# Fitting a nanobody to an importin N-terminal domain

The surface in question was a patch of helices and adjoining loops, where charged, polar and hydrophobic side chains lay close together. It belonged to an importin N-terminal domain-containing protein from the sponge Amphimedon queenslandica, and the binder was a nanobody of 124 residues.

The target sequence: MSVPWQPEPSALHQIVQLLKESQHSNNETQRTVHERLQTLNQFPDFNSYLAYVMVHLKSEDEPTRSVAGLILKNNVREYYLSFPDQVKSYVKEQCLSAIGDASALIRA

The starting nanobody: QVQLVESGGGLVQAGGSLTLSCVASGRTSSLLAMGWFRQAPGKEREFVAAIWWFSDSTNYADSVKGRFTISRDDAKNTVYLQMNSLKPEETAVYYCAASRSLRGGRSAEGYAYWGQGTQVTVSS

Backbone model:
């Protein structure tokens, strides 16, 4: 019997910071952030964090939630079949729970 | 496969300092976190410090904040634990741990790879 997935708080904080920094126009910052996000894309549980951010971060973080959704959408399109079952289940459940918010990721 | 080798343990007087090292080898490009745990005789293994590989973020047990510093050398796949102002109750076997997932951080269950441990003894 496995414990339901929950984000590790320190990892979540760092991921949120990267997503916020991805919104800056500074070329040096953007390149570093892109490289770090590309590294994280290699790890399937990153997608569980993206789903958590998209669904559970609240109103004052809408741009950050949108960036999380866009990255998740791309990763689901490219890699969903290769996700571990726990990651697939979490991402699916979180996306379904957000249907009332009419997310572009969910409708696509 | 990842192998972790600790070094730097030993005997030190209370108030003294030690630096622990942990060298990771094998398929290390997939590591996301490394950290230190310790286990005193008759006690459960406890979290000491961790560092995320994708950022500069560090995390410390409350009991060691301000006295211990975790750092890394990416080129050598090495993590260090600088321990200052050591107390006798910090006598324990110190273990290096590594994770390929974002479940690392403070919980031992988030780490898949463990070193053999290095003994630290703090005399009063």
């Amino acid at each position: 019997m496995s414990v339901p997935w929950q984000p590790e708080p320190s990892a979540l904080h760092q991921i949120v910071q990267l997503l916020k920094e991805s919104q800056h126009s500074n070329n040096e910052t953007q390149r570093t952030v892109h490289e770090r996000l590309q590294t994280l894309n290699q790890f399937p549980d990153f997608n569980s964090y993206l789903a958590y951010v998209m669904v559970h971060l609240k109103s004052e973080d809408e741009p950050t939630r949108s960036v999380a959704g866009l990255i998740l959408k791309n990763n689901v399109r490219e890699y969903y079949l290769s996700f571990p079952d726990q990651v697939k289940s979490y991402v699916k459940e979180q996306c379904l729970s957000a249907i009332g918010d009419a997310s572009a990721l969910i409708r696509a | 496969q990842v192998q972790l080798v600790e070094s730097g343990g030993g005997l030190v007087q209370a108030g003294g300092s030690l630096t622990l090292s942990c060298v990771a080898s094998g398929r290390t490009s997939s590591l996301l976190a490394m950290g230190w745990f310790r286990q005193a005789p008759g006690k459960e293994r406890e979290f000491v410090a961790a560092i995320w590989w994708f950022s500069d973020s560090t995390n410390y047990a409350d009991s060691v904040k301000g006295r211990f510093t975790i750092s890394r050398d990416d080129a050598k796949n090495t993590v260090y634990l600088q321990m200052n102002s050591l107390k006798p109750e910090e006598t324990a076997v110190y273990y290096c741990a590594a994770s390929r997932s974002l479940r690392g951080g403070r919980s031992a269950e988030g780490y898949a790879y463990w070193g053999q441990g290095t003994q630290v003894t703090v005399s009063s």

Numbering ran sequentially along each chain, with no antibody scheme. Every structure and outcome here was computed by a prediction model, and none was measured in an assay. Each variant was compared with the parent sequence, meaning the best design up to that point. Mutations were always in the nanobody, which at the outset had no reliably predicted position on the target.

## 1. p.Ser101Asp

The first variant, p.Ser101Asp, was expected to be a weaker binder. It replaced a small neutral side chain in CDR3 with a negatively charged one. Neither version settled convincingly on the target, so no contacts could explain the decline, and the starting sequence stayed.

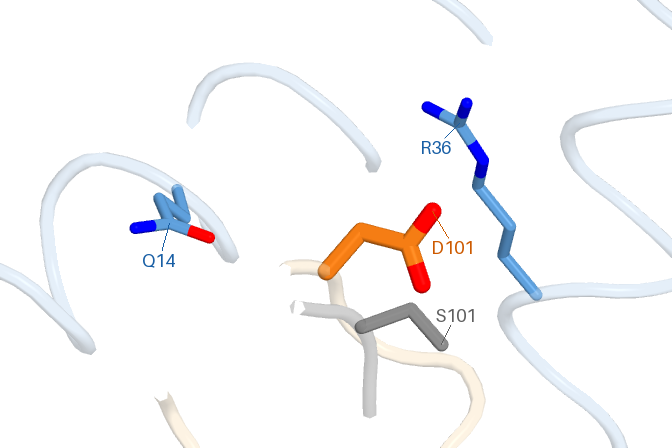
Close-up of p.Ser101Asp with target Gln14 and Arg36, the old binder laid onto the new pose, showing old side chains in gray, new ones in orange and target residues in blue. Dashes in these pictures mark polar contacts in a single prediction; the description keeps to bonds found in a majority of the models.

## 2. p.Trp52Gln

With p.Trp52Gln, predicted affinity was lower. CDR2 gave up a broad aromatic ring for a flexible amide, plausibly losing useful packing surface. The placement was uncertain before and after, however, so that was only an inference. Tryptophan was retained.

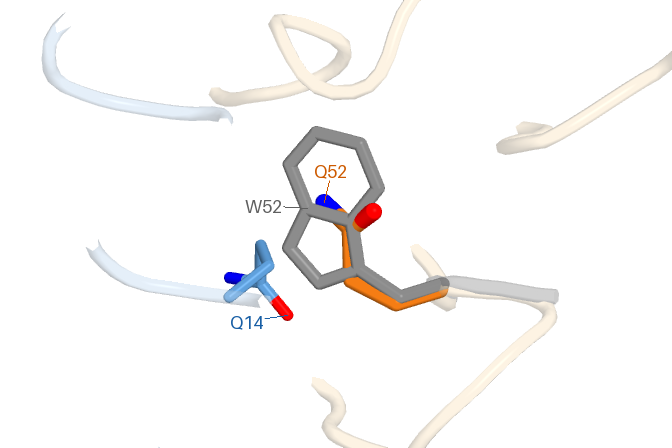
The p.Trp52Gln site with target Gln14, the old binder laid onto the new pose.

## 3. p.Phe54Lys

The mutation p.Phe54Lys was predicted to be harmful. It put a positive charge, which is costly to bury, in place of a hydrophobic ring in CDR2. Again there was no trustworthy complex in which to find a cause, and phenylalanine stayed.

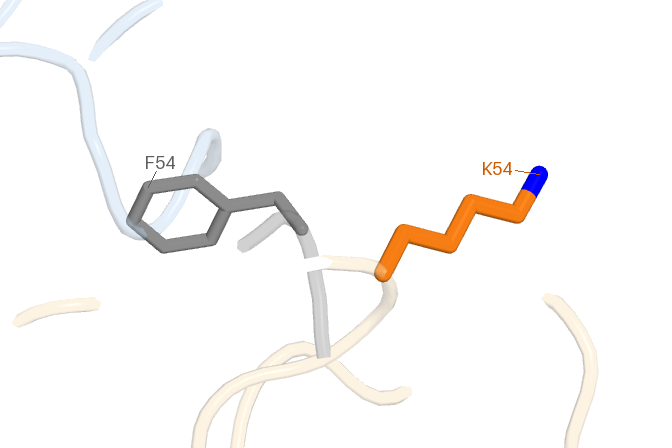
The p.Phe54Lys site, the old binder laid onto the new pose, with no target residue near enough to draw.

## 4. p.Ser57Gly + p.Leu102Phe + p.Gly104Phe

Together, p.Ser57Gly + p.Leu102Phe + p.Gly104Phe left predicted affinity about the same. CDR2 lost a hydroxyl group and CDR3 gained aromatic bulk, but the nanobody still lacked a dependable pose. A tie between such uncertain models said little about what these positions tolerated, and the variant was dropped.

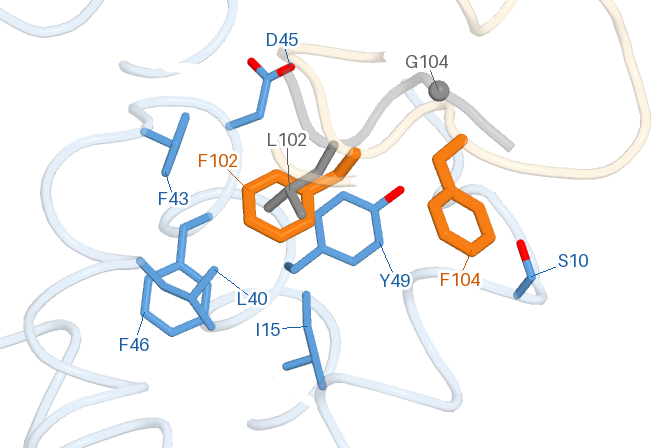
The mutations p.Leu102Phe + p.Gly104Phe with target Ser10, Ile15, Leu40, Phe43, Asp45, Phe46 and Tyr49.

## 5. p.Trp53Phe

The p.Trp53Phe variant was expected to be a stronger binder, and it became the parent sequence. A credible pose now emerged, with nanobody Ser55 and Ser57 hydrogen bonding to target Gln14. Phe53 itself made no consistent contact with the target. The smaller ring may have let CDR2 sit differently, but its contacts offered no direct explanation.

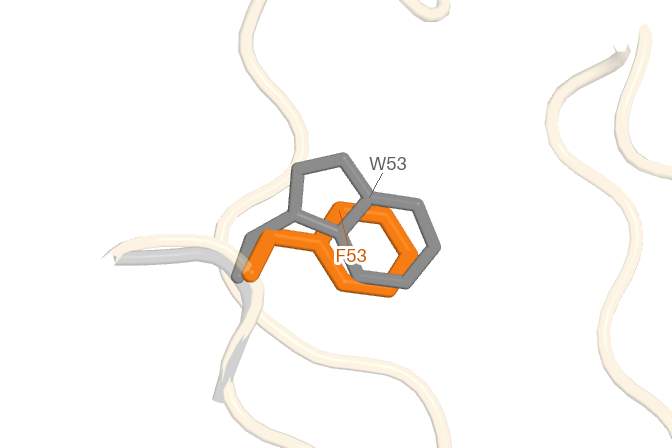
The p.Trp53Phe site, with no target residue near enough to draw.

## 6. p.Ser55Lys + p.Ser57Phe + p.Ser101Phe

Predicted affinity was far lower for p.Ser55Lys + p.Ser57Phe + p.Ser101Phe. In the parent sequence, both CDR2 serines had packed and hydrogen bonded against target Gln14, while Ser101 grazed target Asp45. With larger residues at all three sites, the defined pose disappeared. Lost hydrogen bonds and crowding were both plausible causes, but no single mutation could be blamed, and none was kept.

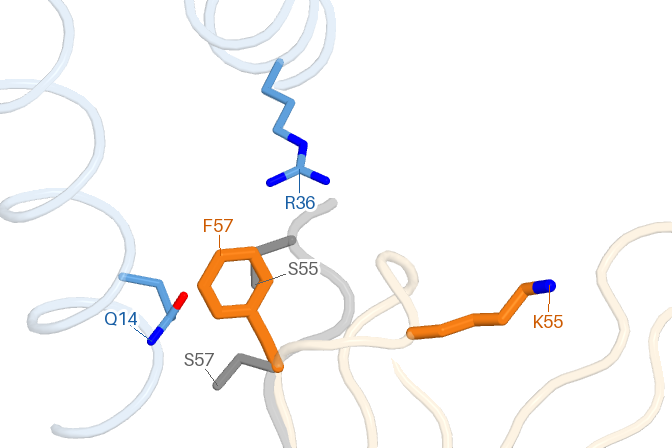
The mutations p.Ser55Lys + p.Ser57Phe with target Gln14 and Arg36, the variant laid onto the earlier design's pose.

## 7. p.Ser30Arg

On its own, p.Ser30Arg was predicted to be harmless. The CDR1 serine had only brushed target Phe43, whereas the long arginine side chain lay against it. That extra contact brought no clear gain, so the parent sequence was unchanged.

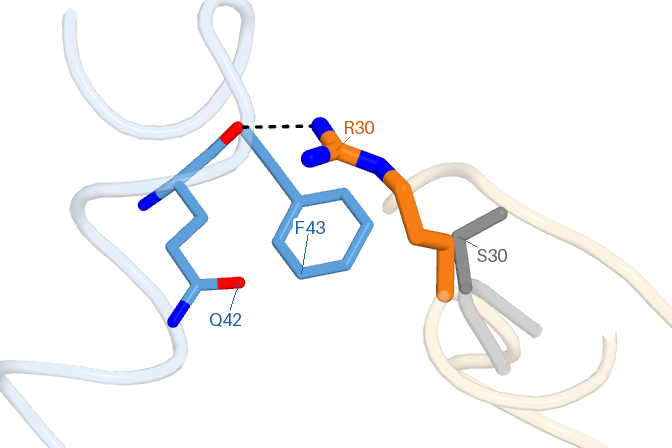
The p.Ser30Arg site with target Gln42 and Phe43.

## 8. p.Ser57Arg + p.Ser101Tyr + p.Gly104Leu

The combination p.Ser57Arg + p.Ser101Tyr + p.Gly104Leu was expected to be a much weaker binder. It removed the serine hydrogen bond from position 57 to target Gln14 and added bulk where Ser101 and Gly104 had skimmed target Asp45 and Glu8, respectively. No reliable pose remained. Light contact evidently need not mean spare room, although the effects could not be separated. The variant was discarded.

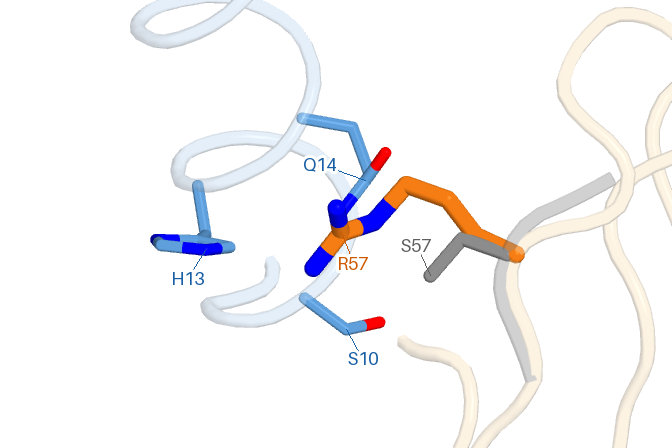
The p.Ser57Arg site with target Ser10, His13 and Gln14, the variant laid onto the earlier design's pose.

## 9. p.Gly110Glu

Predicted affinity barely moved with p.Gly110Glu. Neither residue at this CDR3 position engaged the target steadily. Elsewhere, nanobody Arg103 gained packing on target Trp5 and a hydrogen bond to the backbone of target Gln6, while nanobody Leu102 left target Ala11. These shifts may have offset each other, and the mutation was not adopted here.

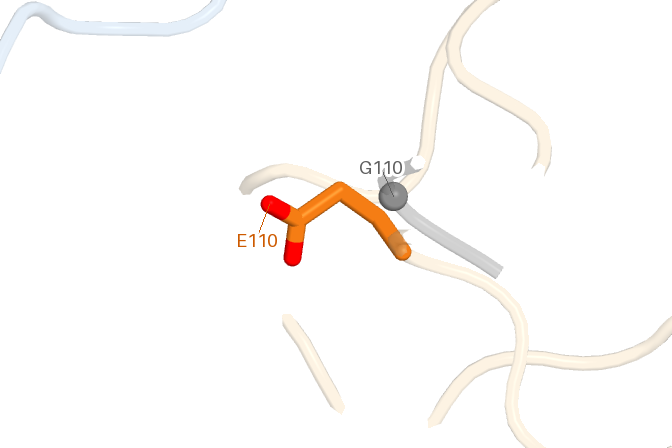
The p.Gly110Glu site, with no target residue near enough to draw.

## 10. p.Ser101Gly

The mutation p.Ser101Gly was predicted to be helpful and was carried forward. Serine had grazed target Asp45, and glycine lightly touched both Asp45 and Phe43. Next door, nanobody Leu102 traded its contact with target Ala11 for one with Ile15. Glycine allows backbone angles that other residues resist, so it may have helped CDR3 seat that leucine.

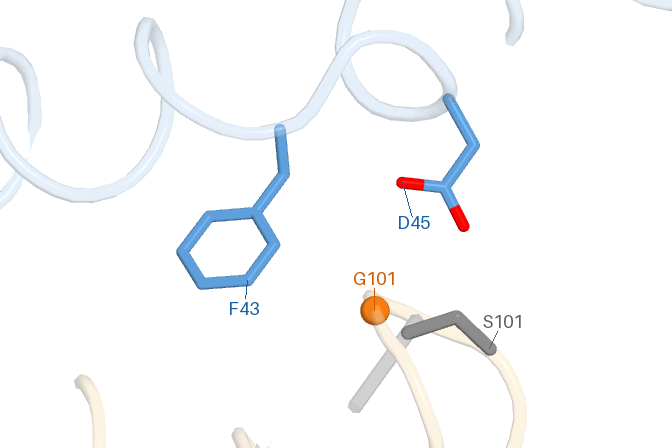
The p.Ser101Gly site with target Phe43 and Asp45.

## 11. p.Leu32Ala

Predicted affinity was higher with p.Leu32Ala, which joined the parent sequence. The CDR1 alanine still rested against target Phe43, as leucine had. Nanobody Leu102 now packed against Phe43 too, giving up target Ile15. Trimming one side chain seemed to have let another loop share the same aromatic ring.

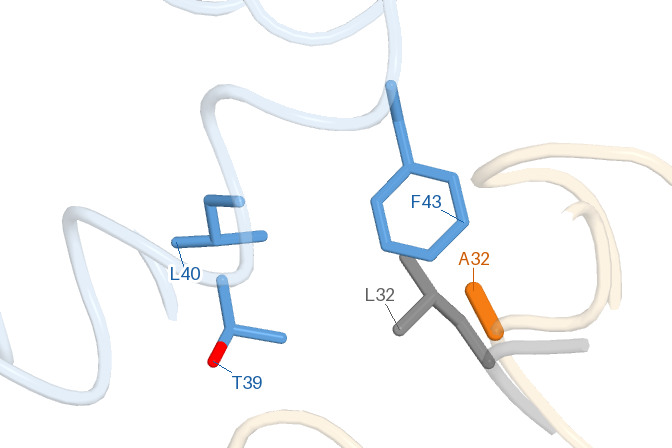
The p.Leu32Ala site with target Thr39, Leu40 and Phe43.

## 12. p.Ser30Arg + p.Leu102Ile + p.Gly110Glu

The variant p.Ser30Arg + p.Leu102Ile + p.Gly110Glu was expected to be a stronger binder, and all three mutations were kept. Position 30 went from brushing target Phe43 to packing on Pro44. Like leucine before it, Ile102 nestled among target Leu40, Phe43, Asp45, Phe46 and Tyr49, with backbone hydrogen bonds to Asp45 and Tyr49. Position 110, previously without a steady partner, now met target Glu8.

Nanobody Arg103 also reached Glu8, perhaps easing the approach of the two glutamates, and hydrogen bonded to the target's Gln6 backbone. In CDR2, Trp52 gained packing on target Gln14 as Ser57 lost it. The mutations at 30 and 110 had each been neutral in an earlier background, but isoleucine was never tested alone, so the credit belonged to the set.

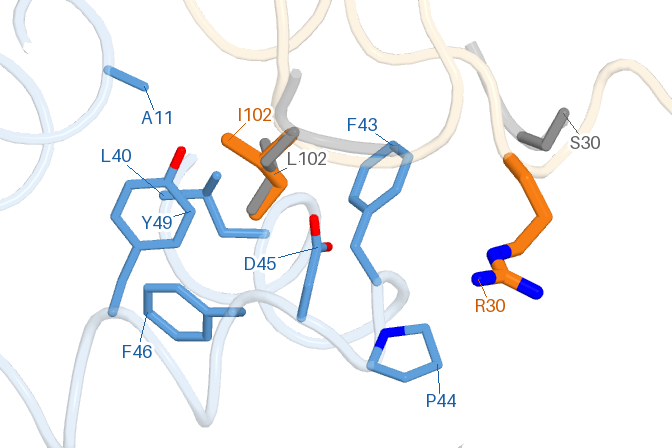
The mutations p.Ser30Arg + p.Leu102Ile with target Ala11, Leu40, Phe43, Pro44, Asp45, Phe46 and Tyr49.

## 13. p.Gly101Ala

The mutation p.Gly101Ala was predicted to be very harmful. Glycine had just touched target Phe43 and Asp45, and with a single added methyl group the model could no longer place the nanobody reliably. A preference for glycine's backbone freedom was plausible, although serine had supported a pose here earlier, so size alone was not the explanation. Glycine stayed.

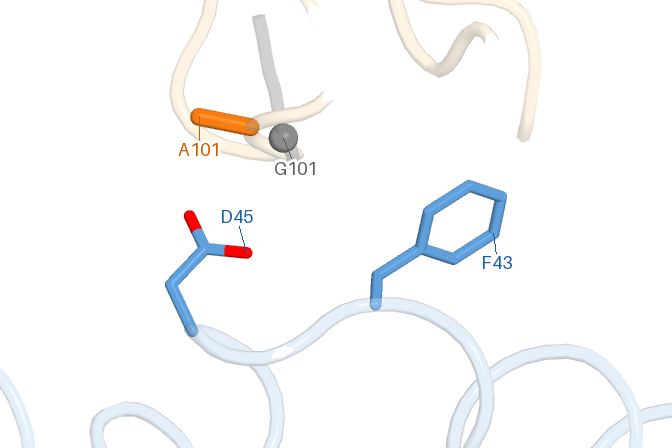
The p.Gly101Ala site with target Phe43 and Asp45.

## 14. p.Trp52His + p.Gly101Arg + p.Ile102Tyr

With p.Trp52His + p.Gly101Arg + p.Ile102Tyr, predicted affinity was much lower. Nanobody Trp52 had spread over target Glu8, Ser10, Ala11 and Gln14 and hydrogen bonded to Ser10, while Ile102 had occupied the largely hydrophobic site beside target Phe43. The variant shrank the first, made the second larger and more polar, and replaced the sensitive glycine. Any of these could have cost it its stable placement, and it was set aside.

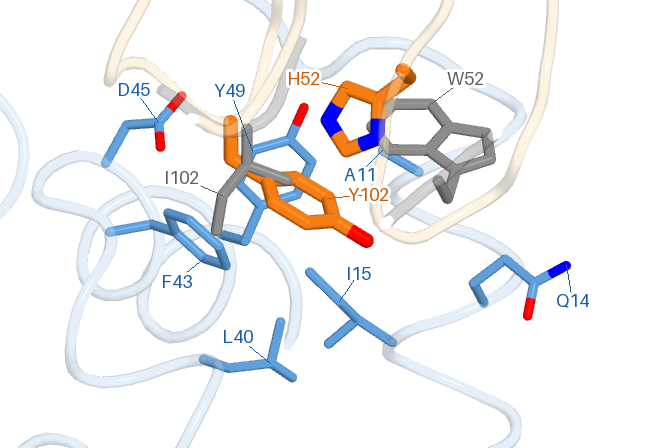
The mutations p.Trp52His + p.Ile102Tyr with target Ala11, Gln14, Ile15, Leu40, Phe43, Asp45 and Tyr49.

## 15. p.Gly101Ser + p.Ile102Leu + p.Glu110Leu

The variant p.Gly101Ser + p.Ile102Leu + p.Glu110Leu was expected to be a weaker binder, though it held a pose. Ser101 turned glycine's light touch into a hydrogen bond with target Asp45, which may explain why it fared better than alanine. Leu102 kept isoleucine's contacts, but Leu110 lost the one with target Glu8.

Elsewhere, nanobody Phe54, Ser57 and Arg103 gained packing on target Ile15, Gln14 and Trp5, respectively. Against that, nanobody Arg30 left target Pro44, while target Gln14 lost its packing with Trp52 and its hydrogen bond with Ser55. The new contacts apparently did not repay those losses, and the parent sequence stood.

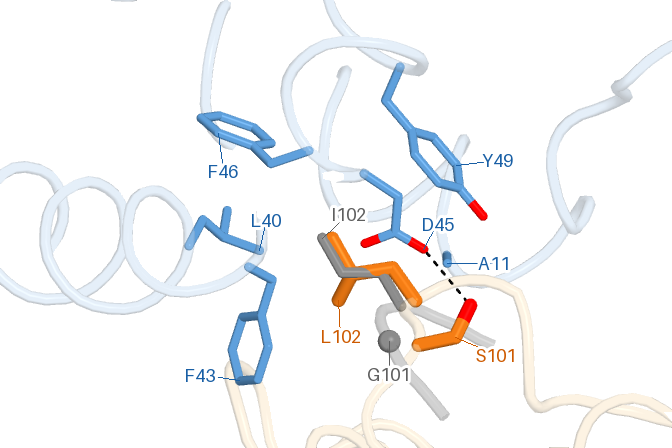
The mutations p.Gly101Ser + p.Ile102Leu with target Ala11, Leu40, Phe43, Asp45, Phe46 and Tyr49.

## 16. p.Gly105Arg

Predicted affinity was far lower with p.Gly105Arg, and it was not kept. This CDR3 glycine had skimmed target Glu8, so a positive charge might have found a partner there. Instead, the complex lost its defined pose, suggesting that space or backbone shape mattered more than charge.

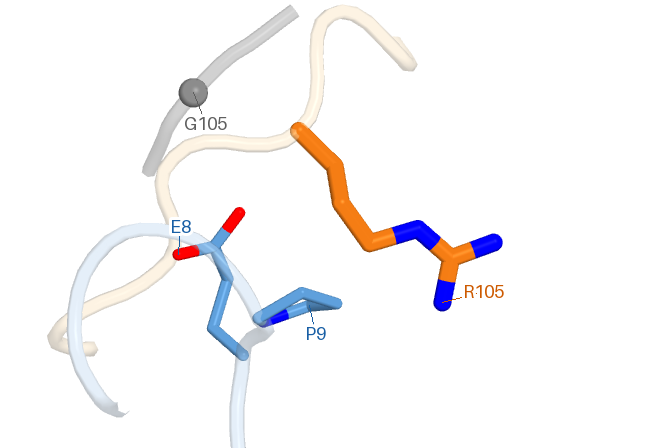
The p.Gly105Arg site with target Glu8 and Pro9, the variant laid onto the earlier design's pose.

## 17. p.Gly104Asn

The mutation p.Gly104Asn was predicted to be strongly harmful. Gly104 also lay lightly against target Glu8, and even a modest polar side chain left no convincing pose. The loop probably needed glycine to turn or to pass close to the target, so glycine remained.

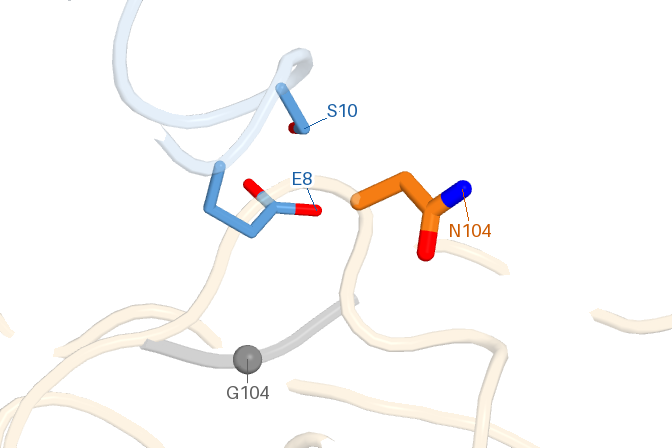
The p.Gly104Asn site with target Glu8 and Ser10, the variant laid onto the earlier design's pose.

## The resulting design and what the target favored

The best design was variant 12, carrying p.Ser30Arg + p.Leu32Ala + p.Trp53Phe + p.Ser101Gly + p.Leu102Ile + p.Gly110Glu. It had a confidently modelled interface and was expected to be a far stronger binder than the start.

Its sequence: QVQLVESGGGLVQAGGSLTLSCVASGRTSRLAAMGWFRQAPGKEREFVAAIWFFSDSTNYADSVKGRFTISRDDAKNTVYLQMNSLKPEETAVYYCAASRGIRGGRSAEEYAYWGQGTQVTVSS

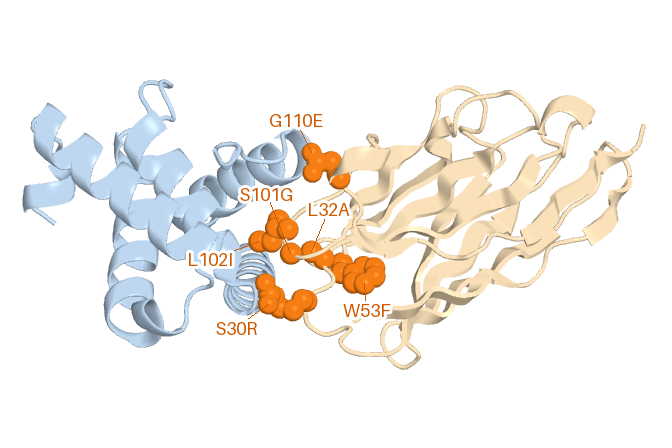
The whole final complex, with the target pale blue, the binder pale orange and side chains that differ from the start as orange spheres.

The predictions favored an aliphatic side chain at nanobody position 102, set among target Leu40, Phe43, Phe46 and Tyr49, with its backbone hydrogen bonded to target Asp45 and Tyr49. Beside that site, a small Ala32 shared target Phe43, and Arg30 reached target Pro44.

In CDR2, the favored arrangement had broad Trp52 over target Glu8, Ser10, Ala11 and Gln14, and hydrophobic Phe54 against target Gln14, Thr39 and Leu40. Small, polar Ser55 hydrogen bonded to target Gln14 and, through a backbone bond, to Arg36. Phenylalanine was preferred to tryptophan at 53, despite lacking steady contact. In CDR3, Arg103 and Glu110 met target Glu8, with the arginine also bonding to the target's Gln6 backbone.

The predictions argued against polar replacements for Trp52 or Phe54 and, less certainly, against bulk at nanobody positions 55 and 57. Most clearly, they favored keeping glycine at 101, 104 and 105, where residues that scarcely touched the target appeared to let CDR3 fit against it.